# How an Antibody Fv Reads the Surface of a Cas2 Endoribonuclease

The target is the CRISPR-associated endoribonuclease Cas2 from Cyanophyceae, and the chain shown may be one domain of it. Cas2 proteins are best known for helping CRISPR systems capture new spacers.

Target, Cas2: MTNKTLYLVCYDIVQDSRRNRVSKLLEAYGCRVQKSVFEILAAKSQYDKLKQKLEKMLNLDEDQLRFYIIPEHSRSKTLILGIQPDFYVDDTAFII

Starting binder, an antibody Fv with heavy and light chains: VH: EVQLVESGGGLVQPGGSLRLSCATSGFTFSDYAMSWVRQPPGKALEWLGFIFNKLADYTTEYSASVKGRFSISRDNSQSILYLQMNTLRAEDSATYYCARIDNSISAIDYWGQGTSVTVSS VL: DIVMTQSPSSLAVSAGEKVTMSCKSSQSLGVLDSPKKPLAWYQQKPGQSPKLLIYWTSTRYSGVPDRFTGSGSGTDFTLTINGVQAEDLAVYYCKQSYNGHTFGGGTKLELK

Structure prediction before any mutation:
Amino acid sequence: MTNKTLYLVCYDIVQDSRRNRVSKLLEAYGCRVQKSVFEILAAKSQYDKLKQKLEKMLNLDEDQLRFYIIPEHSRSKTLILGIQPDFYVDDTAFII
Amino acid sequence: EVQLVESGGGLVQPGGSLRLSCATSGFTFSDYAMSWVRQPPGKALEWLGFIFNKLADYTTEYSASVKGRFSISRDNSQSILYLQMNTLRAEDSATYYCARIDNSISAIDYWGQGTSVTVSS
Amino acid sequence: DIVMTQSPSSLAVSAGEKVTMSCKSSQSLGVLDSPKKPLAWYQQKPGQSPKLLIYWTSTRYSGVPDRFTGSGSGTDFTLTINGVQAEDLAVYYCKQSYNGHTFGGGTKLELK
């Protein structure tokens, strides 16, 4: 209905506690598809808010986070090899 | 222990308004997105809307069926979720459930017992 | 909006039988073809509120018996009950949470 854009968000965050906080923020906006990769379907206003929050959370001297826009015409026929690990969202495990 | 308790249901005339409440306890309310789901007697579950948690600024989303007529809000100091229903129609008659969303699993992990709303002339 | 279509609308089986029910989404629940899509299954026993059975397509929620298994690929998702028991009499709903939230129409399980 609204103008939503699909973002693939990938990150490499050095500190464990900061990485966990970033992961929790991204879970509020979208779906995890790999350990450090999320698919986020968001309107521009949601994207702007998410970007602003991430800029405050990251250590810009050592962390990296990328947004890749996935156009609608590219959304089919993605090849997946192997299995997706599930060690960040274990209902019996604690990740700090 | 997680508890979700809906209240405020009842009989209302078409075109009327009603406000439902969901008192929550046993968890840090602001950490969780919350939802309202309804079920007309003998029919399927229907998602109505969603209010995000603190991390996502408590923004709201609504299904097309209720957008513009219903409003979801939350009182994070009292841990209460609200559903304001305006311009009620007979097809809004249903049991209304309060639901907690666990973002880490992308699912509703707890449901209330429901409160009944009947819209009749 | 993503439409979720469940089939069959009802089915009846004998205790101990294997049951399979289908849930199909009108569009993909993500660009990456991951086995862990944001697709959940809920059980609603007569007179009760729904409860979570399966999340992320195939992960059993805590306390859910091993006889319940979820699977799926693409837009096709399946809930399987291996060895149906009397307490499994319920309506089963799938729900996507990729773009908004949408329930399927439900599959009613009856015992012969």

Every structure and binding outcome below is a computational estimate; nothing here has been measured. Residues are numbered sequentially along each chain.

## The site on Cas2

The two antibody chains divide the site between them. The heavy chain mostly meets helical residues of the target: K24, L25, E27, A28 and Y29 on one stretch, K53 on another. Its CDR-H2 does much of this work, with L55 against K24 and L25, A56 against Y29, and D57 in a salt bridge with K53. N103 of CDR-H3 adds contact with E27 and A28.

The light chain covers strand residues L6, L8, C31, V33, E39 and L41, and reaches loop residues such as K4 and I80. In CDR-L1, V31 and L32 both offer backbone hydrogen bonds to E39 while their side chains meet mostly apolar surface. In CDR-L3, Y98 hydrogen-bonds to E39 and N99 to K4.

Each mutant below carries one mutation and is compared with the reference, the best design up to that point.

## CDR-L1 of the light chain

The light-chain D to L at position 33 mutant is predicted to bind the target better than the starting design, and it becomes the reference. D33 rests against the target's I80, an apolar partner that gives a carboxylate little to work with. L33 instead meets C31 and V33, and Y98 gains contact with L41. The likely benefit is an apolar side chain on apolar strand surface, which appears to outweigh losing A56's contact with Y29 and L32's with V33.

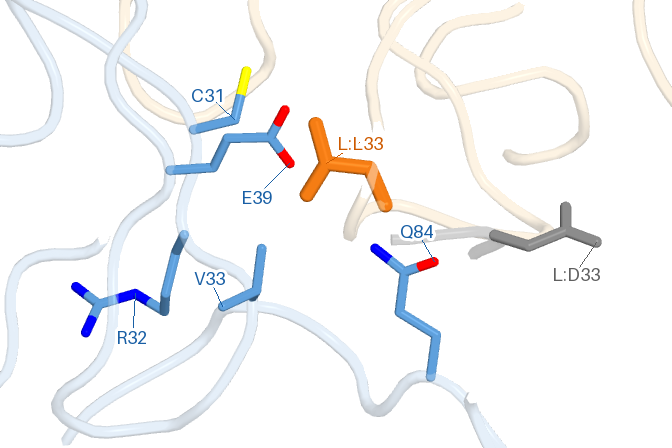
Light-chain D to L at position 33, with the old side chain in gray, the new one in orange and target residues including C31, V33 and E39 in blue; the old binder is laid onto the new pose. Only one of the repeated predictions is pictured each time, with dashes for its possible hydrogen bonds; only those that persist from model to model count as bonds in the text.

Introducing G to L at light-chain position 30 is predicted to lower binding to the target, so the reference stands. G30 only grazes E39, and L30 finds no lasting partner on Cas2. The binder's pose moves: V31 loses its backbone hydrogen bond to E39, L32 leaves L8 and L33 leaves C31, while S34 gains only V33. A bulky side chain probably does not fit here without disturbing its neighbors.

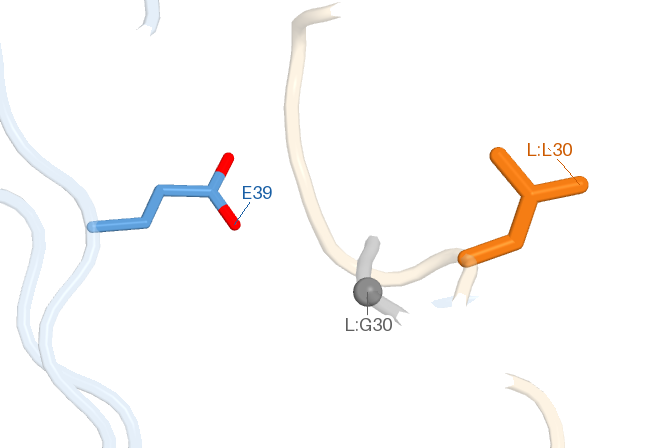
Light-chain G to L at position 30, shown with the target's E39.

With L to Y at light-chain position 32, binding is predicted to weaken, and the mutation is not kept. L32 touches L8, E39 and T78 and makes a backbone hydrogen bond to E39. Y32 keeps that bond and the contact with E39 but loses L8 and T78. The larger, partly polar ring is probably a poorer match for this spot than leucine.

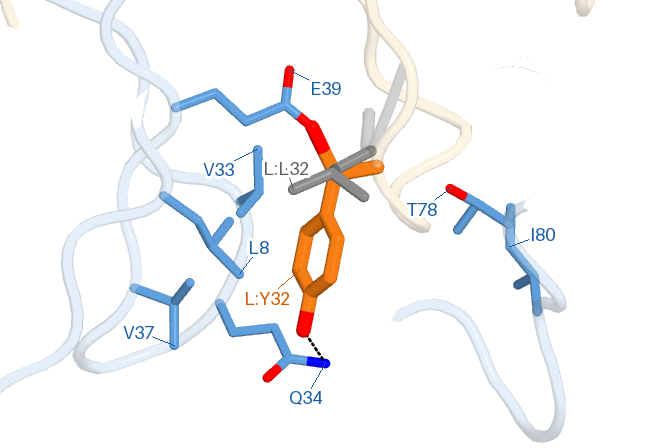
Light-chain L to Y at position 32, shown with target residues including L8, E39 and T78.

## CDR-H2 of the heavy chain

Given D to E at heavy-chain position 57, the mutant is expected to fall far short of the reference in binding the target, and it is set aside. D57 forms a salt bridge with K53. Glutamate carries the same charge on a longer side chain, so length may matter here, but the model does not place this mutant reliably and its contacts cannot settle the question.

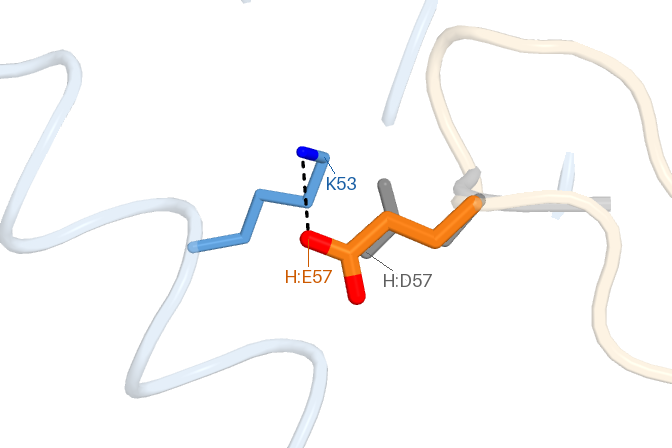
Heavy-chain D to E at position 57, shown with the target's K53.

In comparison to the reference, the binder carrying L to I at heavy-chain position 55 shows a predicted gain in affinity for the target, and it becomes the new reference. L55 sits against K24 and L25; I55 keeps both and adds R21 and M57. On the light chain, L32 regains V33 and L33 reaches E39. The two side chains are equally apolar and equal in size, so the difference probably lies in isoleucine's branched shape.

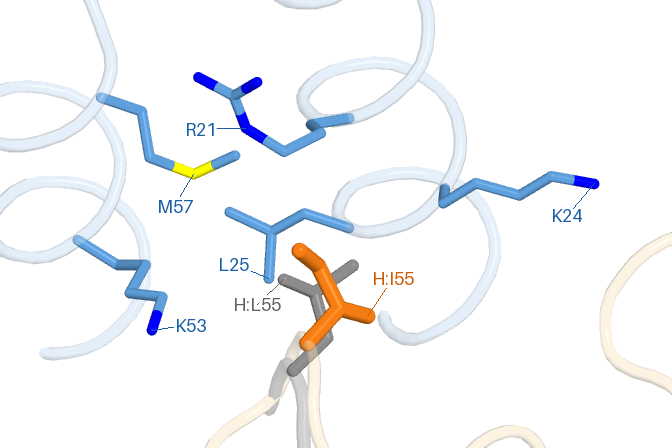
Heavy-chain L to I at position 55, shown with target residues including R21, K24, L25 and M57.

## CDR-L1, beginning at position 31

Modeling suggests that, upon V to T at light-chain position 31, the binder loses affinity for the target; the reference is unchanged. V31 meets L6, R75 and T78 and makes a backbone hydrogen bond to E39. T31 keeps that bond and adds a side-chain hydrogen bond to E39, but gives up the other three residues. Nearby, L32 loses L8 and V33, and L33 loses C31. The extra polar bond probably does not repay the lost apolar contact.

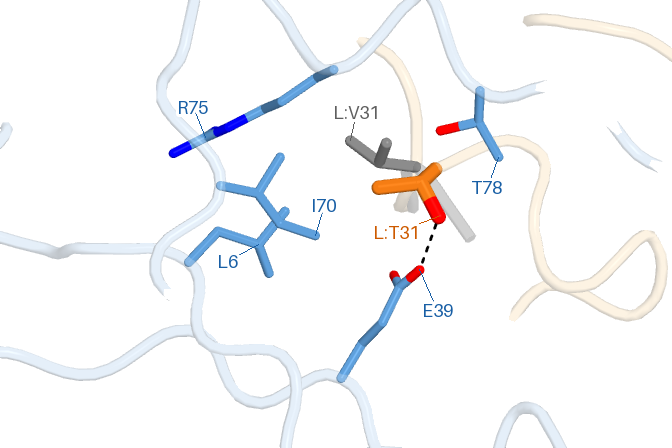
Light-chain V to T at position 31, shown with target residues including L6, E39, R75 and T78.

The light-chain P to L at position 35 mutant is predicted to bind about as well as the reference, which is retained. Both P35 and L35 make only marginal contact with Q84. The one other change is that L33 no longer touches E39. This side chain probably contributes little to binding in either form.

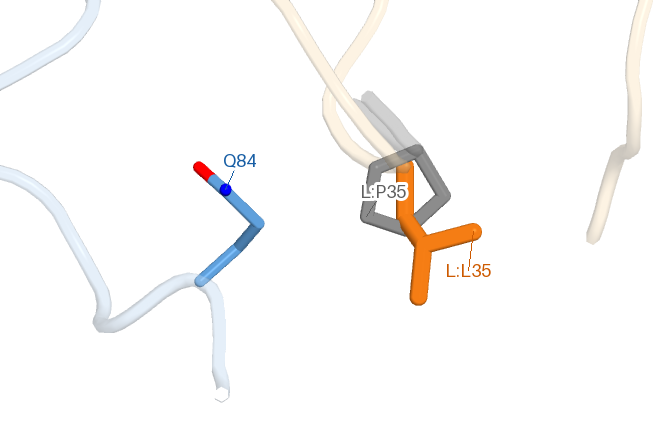
Light-chain P to L at position 35, shown with the target's Q84.

Introducing V to N at light-chain position 31 is predicted to lower binding to the target by a wide margin, and the mutation is dropped. V31's contacts with L6, R75 and T78 and its backbone hydrogen bond to E39 all disappear; N31 merely brushes C31, V33 and E39. The pose shifts as well, with L32 losing L8 and V33, and L33 trading C31 for L8. A polar amide is probably a poor replacement for valine on this largely apolar patch.

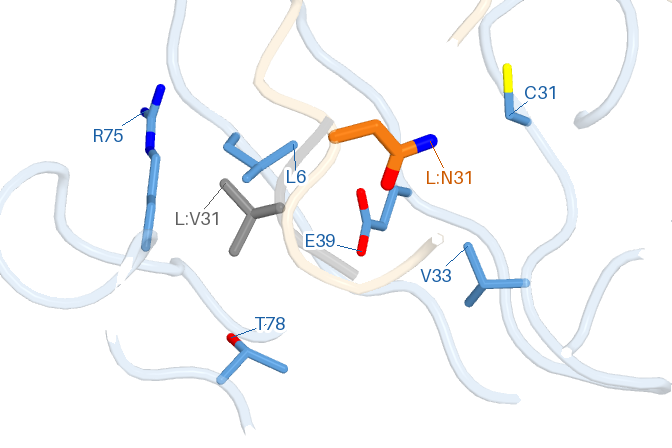
Light-chain V to N at position 31, shown with target residues including L6, V33, E39 and R75.

## CDR-L3 of the light chain

With Y to N at light-chain position 98, binding is predicted to weaken greatly, so the reference stays. Y98 hydrogen-bonds to E39 and lies against both E39 and L41. N98 keeps only a slight touch on L41, and in CDR-L1 V31 loses L6 while L32 loses L8 and V33. Asparagine is polar but much smaller, and probably cannot replace what the tyrosine ring and hydroxyl supply together.

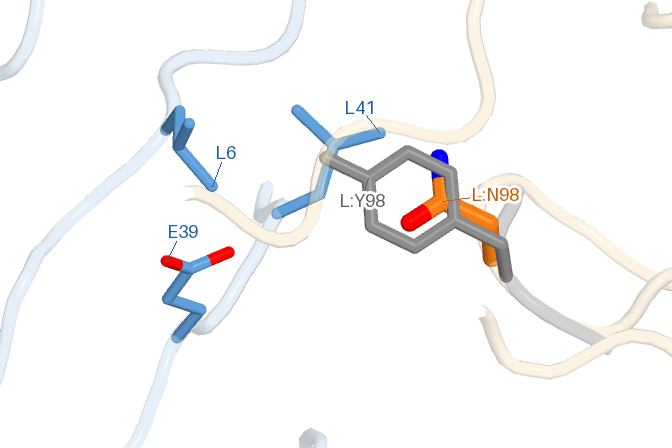
Light-chain Y to N at position 98, shown with the target's L6, E39 and L41.

Given N to Y at light-chain position 99, the mutant is expected to fall short of the reference in binding the target, and it goes no further. N99 hydrogen-bonds to K4 and touches L41. Y99 still meets both residues, but the hydrogen bond to K4 is gone, as is the backbone hydrogen bond from K36 to Q84. Added aromatic surface probably does not make up for the lost polar interactions.

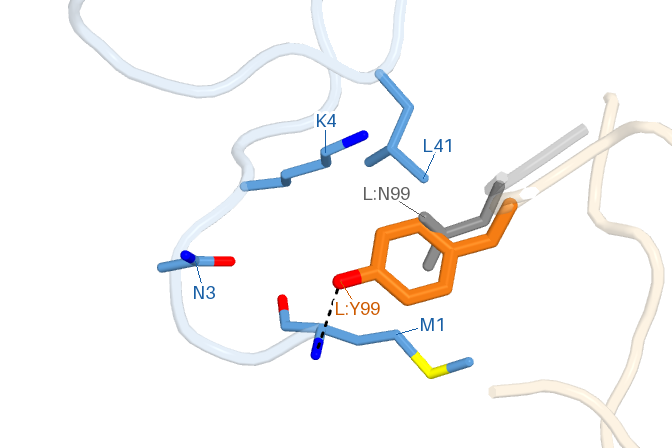
Light-chain N to Y at position 99, shown with target residues including K4 and L41.

## CDR-L1, beginning at position 33

In comparison to the reference, the binder carrying L to D at light-chain position 33 shows a predicted loss of affinity for the target, so leucine remains. This restores the starting residue, now alongside I55 on the heavy chain. L33's contacts with C31, V33 and E39 give way to a single contact with I80. L32 also loses I70, and K36 its backbone hydrogen bond to Q84. As before, a charged side chain is probably less suited than leucine to this apolar strand surface, and here it would also sit near the like-charged E39.

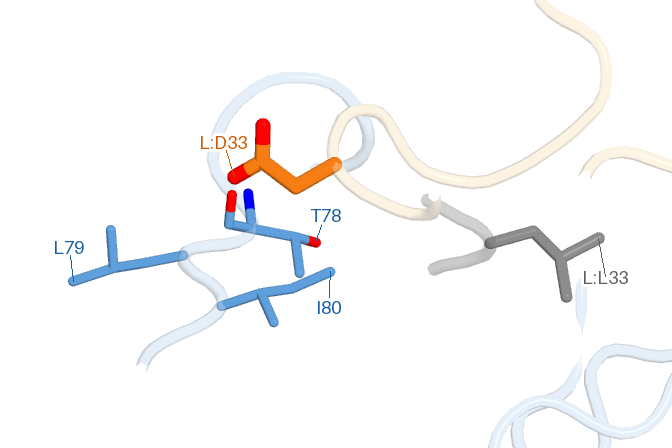
Light-chain L to D at position 33, shown with the target's T78, L79 and I80; the old binder is laid onto the new pose.

Modeling suggests that, upon K to V at light-chain position 36, the binder loses affinity for the target, and lysine is retained. K36 forms a salt bridge with D86, rests against Q84 and makes a backbone hydrogen bond to it. V36 has no lasting contact with the target. Further away, V31 loses its backbone hydrogen bond to E39, L32 loses V33, and the heavy chain's F52 loses Y29. The simplest inference is that an uncharged side chain cannot answer the acidic D86.

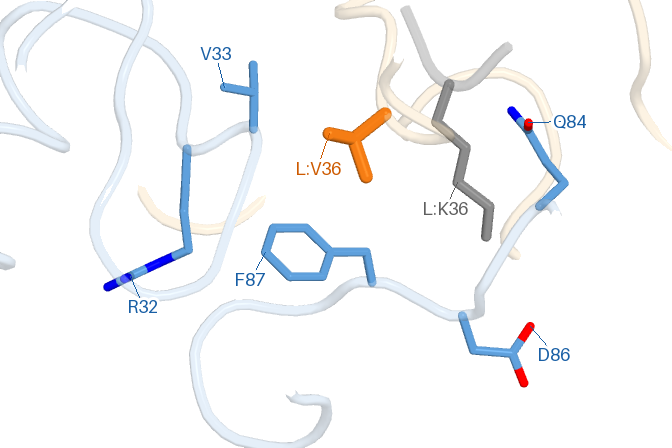
Light-chain K to V at position 36, shown with target residues including Q84 and D86.

The light-chain G to A at position 30 mutant is predicted to bind the target worse than the reference, which carries on unchanged. A30 grazes E39 just as G30 does, yet the pose shifts. V31 loses L6 and its backbone hydrogen bond to E39, and the heavy chain's D57 loses packing against K53. New contacts from V31 to E39, L32 to L6 and S34 to V33 do not compensate. Even one methyl group is probably more than this position tolerates.

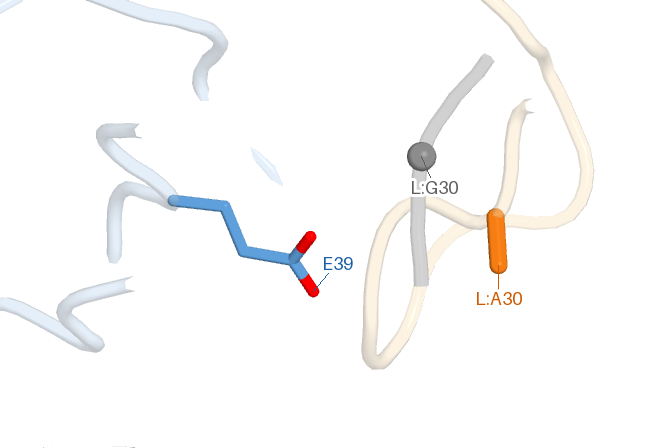
Light-chain G to A at position 30, shown with the target's E39.

Introducing V to Y at light-chain position 31 is predicted to lower binding to the target, and valine stays in the reference. Y31 reaches the target's G30, C31 and E39 but gives up L6, R75, T78 and the backbone hydrogen bond to E39. L32 moves from L8 and V33 to L6 and R75, and L33 loses C31. The ring is probably too large to settle where valine does.

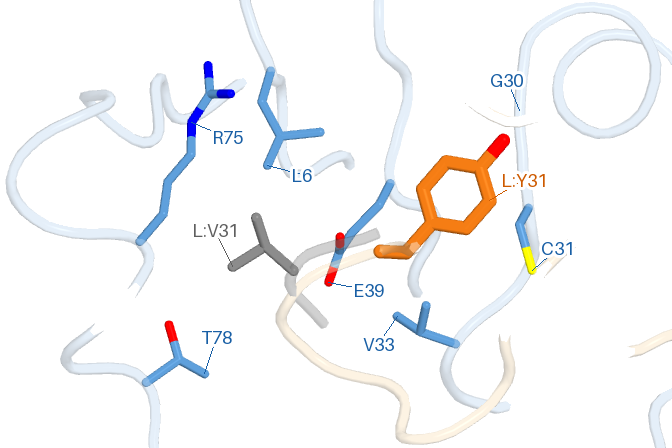
Light-chain V to Y at position 31, shown with target residues including L6, C31, E39 and R75.

## CDR-H2, beginning at position 56

With A to R at heavy-chain position 56, binding is predicted to weaken greatly, and the mutation is rejected. A56 makes only light contact with L25, A28 and Y29. R56 does more on its own account, with a side-chain hydrogen bond to the backbone of A28 and packing against A28 and Y29, and E61 gains a salt bridge with K4. But the pose shifts: F52 loses Y29, I55 exchanges K24 for A28, and D57 no longer packs against K53. The long side chain probably gains its own contacts at its neighbors' expense.

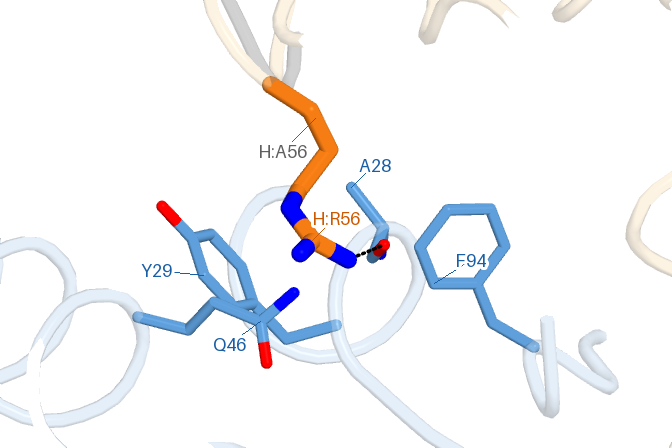
Heavy-chain A to R at position 56, shown with target residues including A28 and Y29; the old binder is laid onto the new pose.

Given N to T at heavy-chain position 53, the mutant is expected to fall short of the reference in binding the target, and asparagine is kept. N53 has only a faint contact with A28, and T53 has none that lasts. F52 also loses Y29, and L32 on the light chain loses V33 and I70. So small a direct change does not readily explain the result.

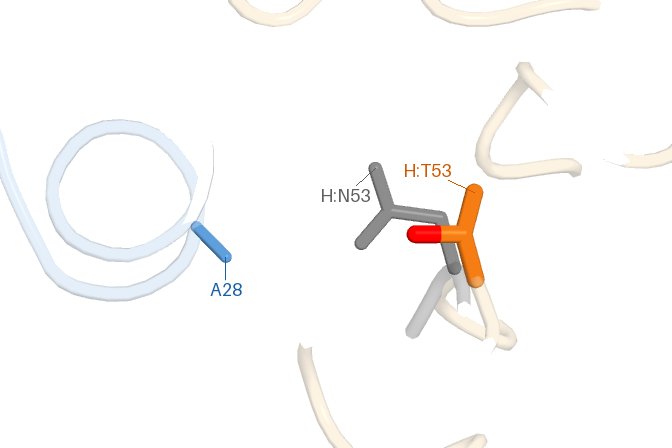
Heavy-chain N to T at position 53, shown with the target's A28.

In comparison to the reference, the binder carrying F to R at heavy-chain position 52 shows a predicted gain in affinity for the target, and it becomes the reference. F52 touches Y29 alone. R52 keeps Y29, adds A28, and makes a side-chain hydrogen bond to the backbone of A28. The only contact lost elsewhere is L32's with V33. The polar end of arginine probably supplies a bond that phenylalanine cannot.

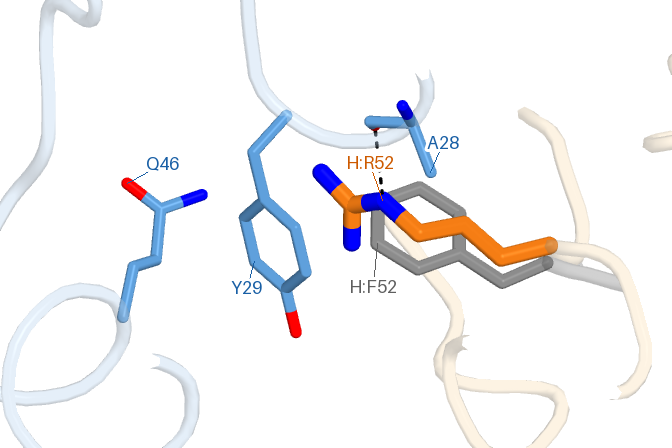
Heavy-chain F to R at position 52, shown with the target's A28, Y29 and Q46.

## The finished design

The best design overall carries three mutations: D to L at light-chain position 33, and L to I at position 55 and F to R at position 52 of the heavy chain. It is predicted to bind far better than the starting design, and the model is confident of its interface.

Final binder, heavy and light chains: VH: EVQLVESGGGLVQPGGSLRLSCATSGFTFSDYAMSWVRQPPGKALEWLGFIRNKIADYTTEYSASVKGRFSISRDNSQSILYLQMNTLRAEDSATYYCARIDNSISAIDYWGQGTSVTVSS VL: DIVMTQSPSSLAVSAGEKVTMSCKSSQSLGVLLSPKKPLAWYQQKPGQSPKLLIYWTSTRYSGVPDRFTGSGSGTDFTLTINGVQAEDLAVYYCKQSYNGHTFGGGTKLELK

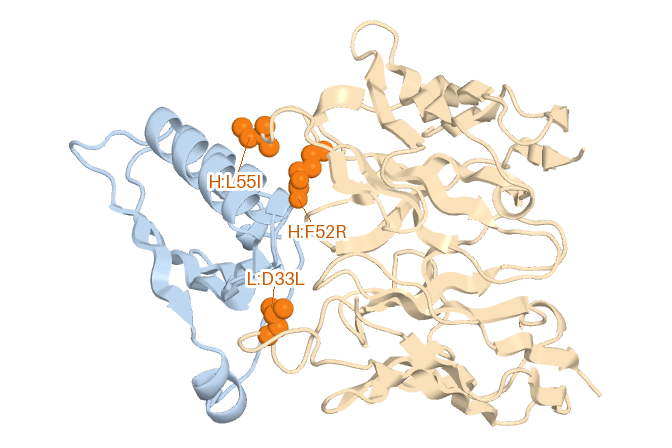
The whole final complex, with the target in pale blue, the binder in pale orange and the side chains that differ from the start as orange spheres.

## What this target wants from a binder

On the light chain, the predictions favor apolar side chains of moderate size against the strand surface around L6, L8, C31 and V33. Valine at 31 is preferred to threonine, asparagine and tyrosine, leucine at 32 to tyrosine, and leucine at 33 to aspartate in both backgrounds tried. Glycine at 30 should stay, since even alanine is predicted to cost binding. Position 35 looks permissive, at least for leucine.

Around this apolar center, specific polar partners matter. The predictions favor tyrosine at 98 for E39, asparagine at 99 for K4, and lysine at 36 for D86.

On the heavy chain, they favor isoleucine at 55 beside R21, K24, L25 and M57, and aspartate at 57 facing K53, though the reason glutamate fails there is uncertain. Arginine at 52 is favored for reaching the backbone of A28. The same residue at 56 makes a similar bond but shifts the pose, so a new contact helps only if its neighbors keep theirs. Asparagine at 53 is also preferred to threonine, for reasons the contacts leave open.

The changes to avoid are polar or oversized side chains at light-chain position 31, any side chain at position 30, and the loss of charge at position 36.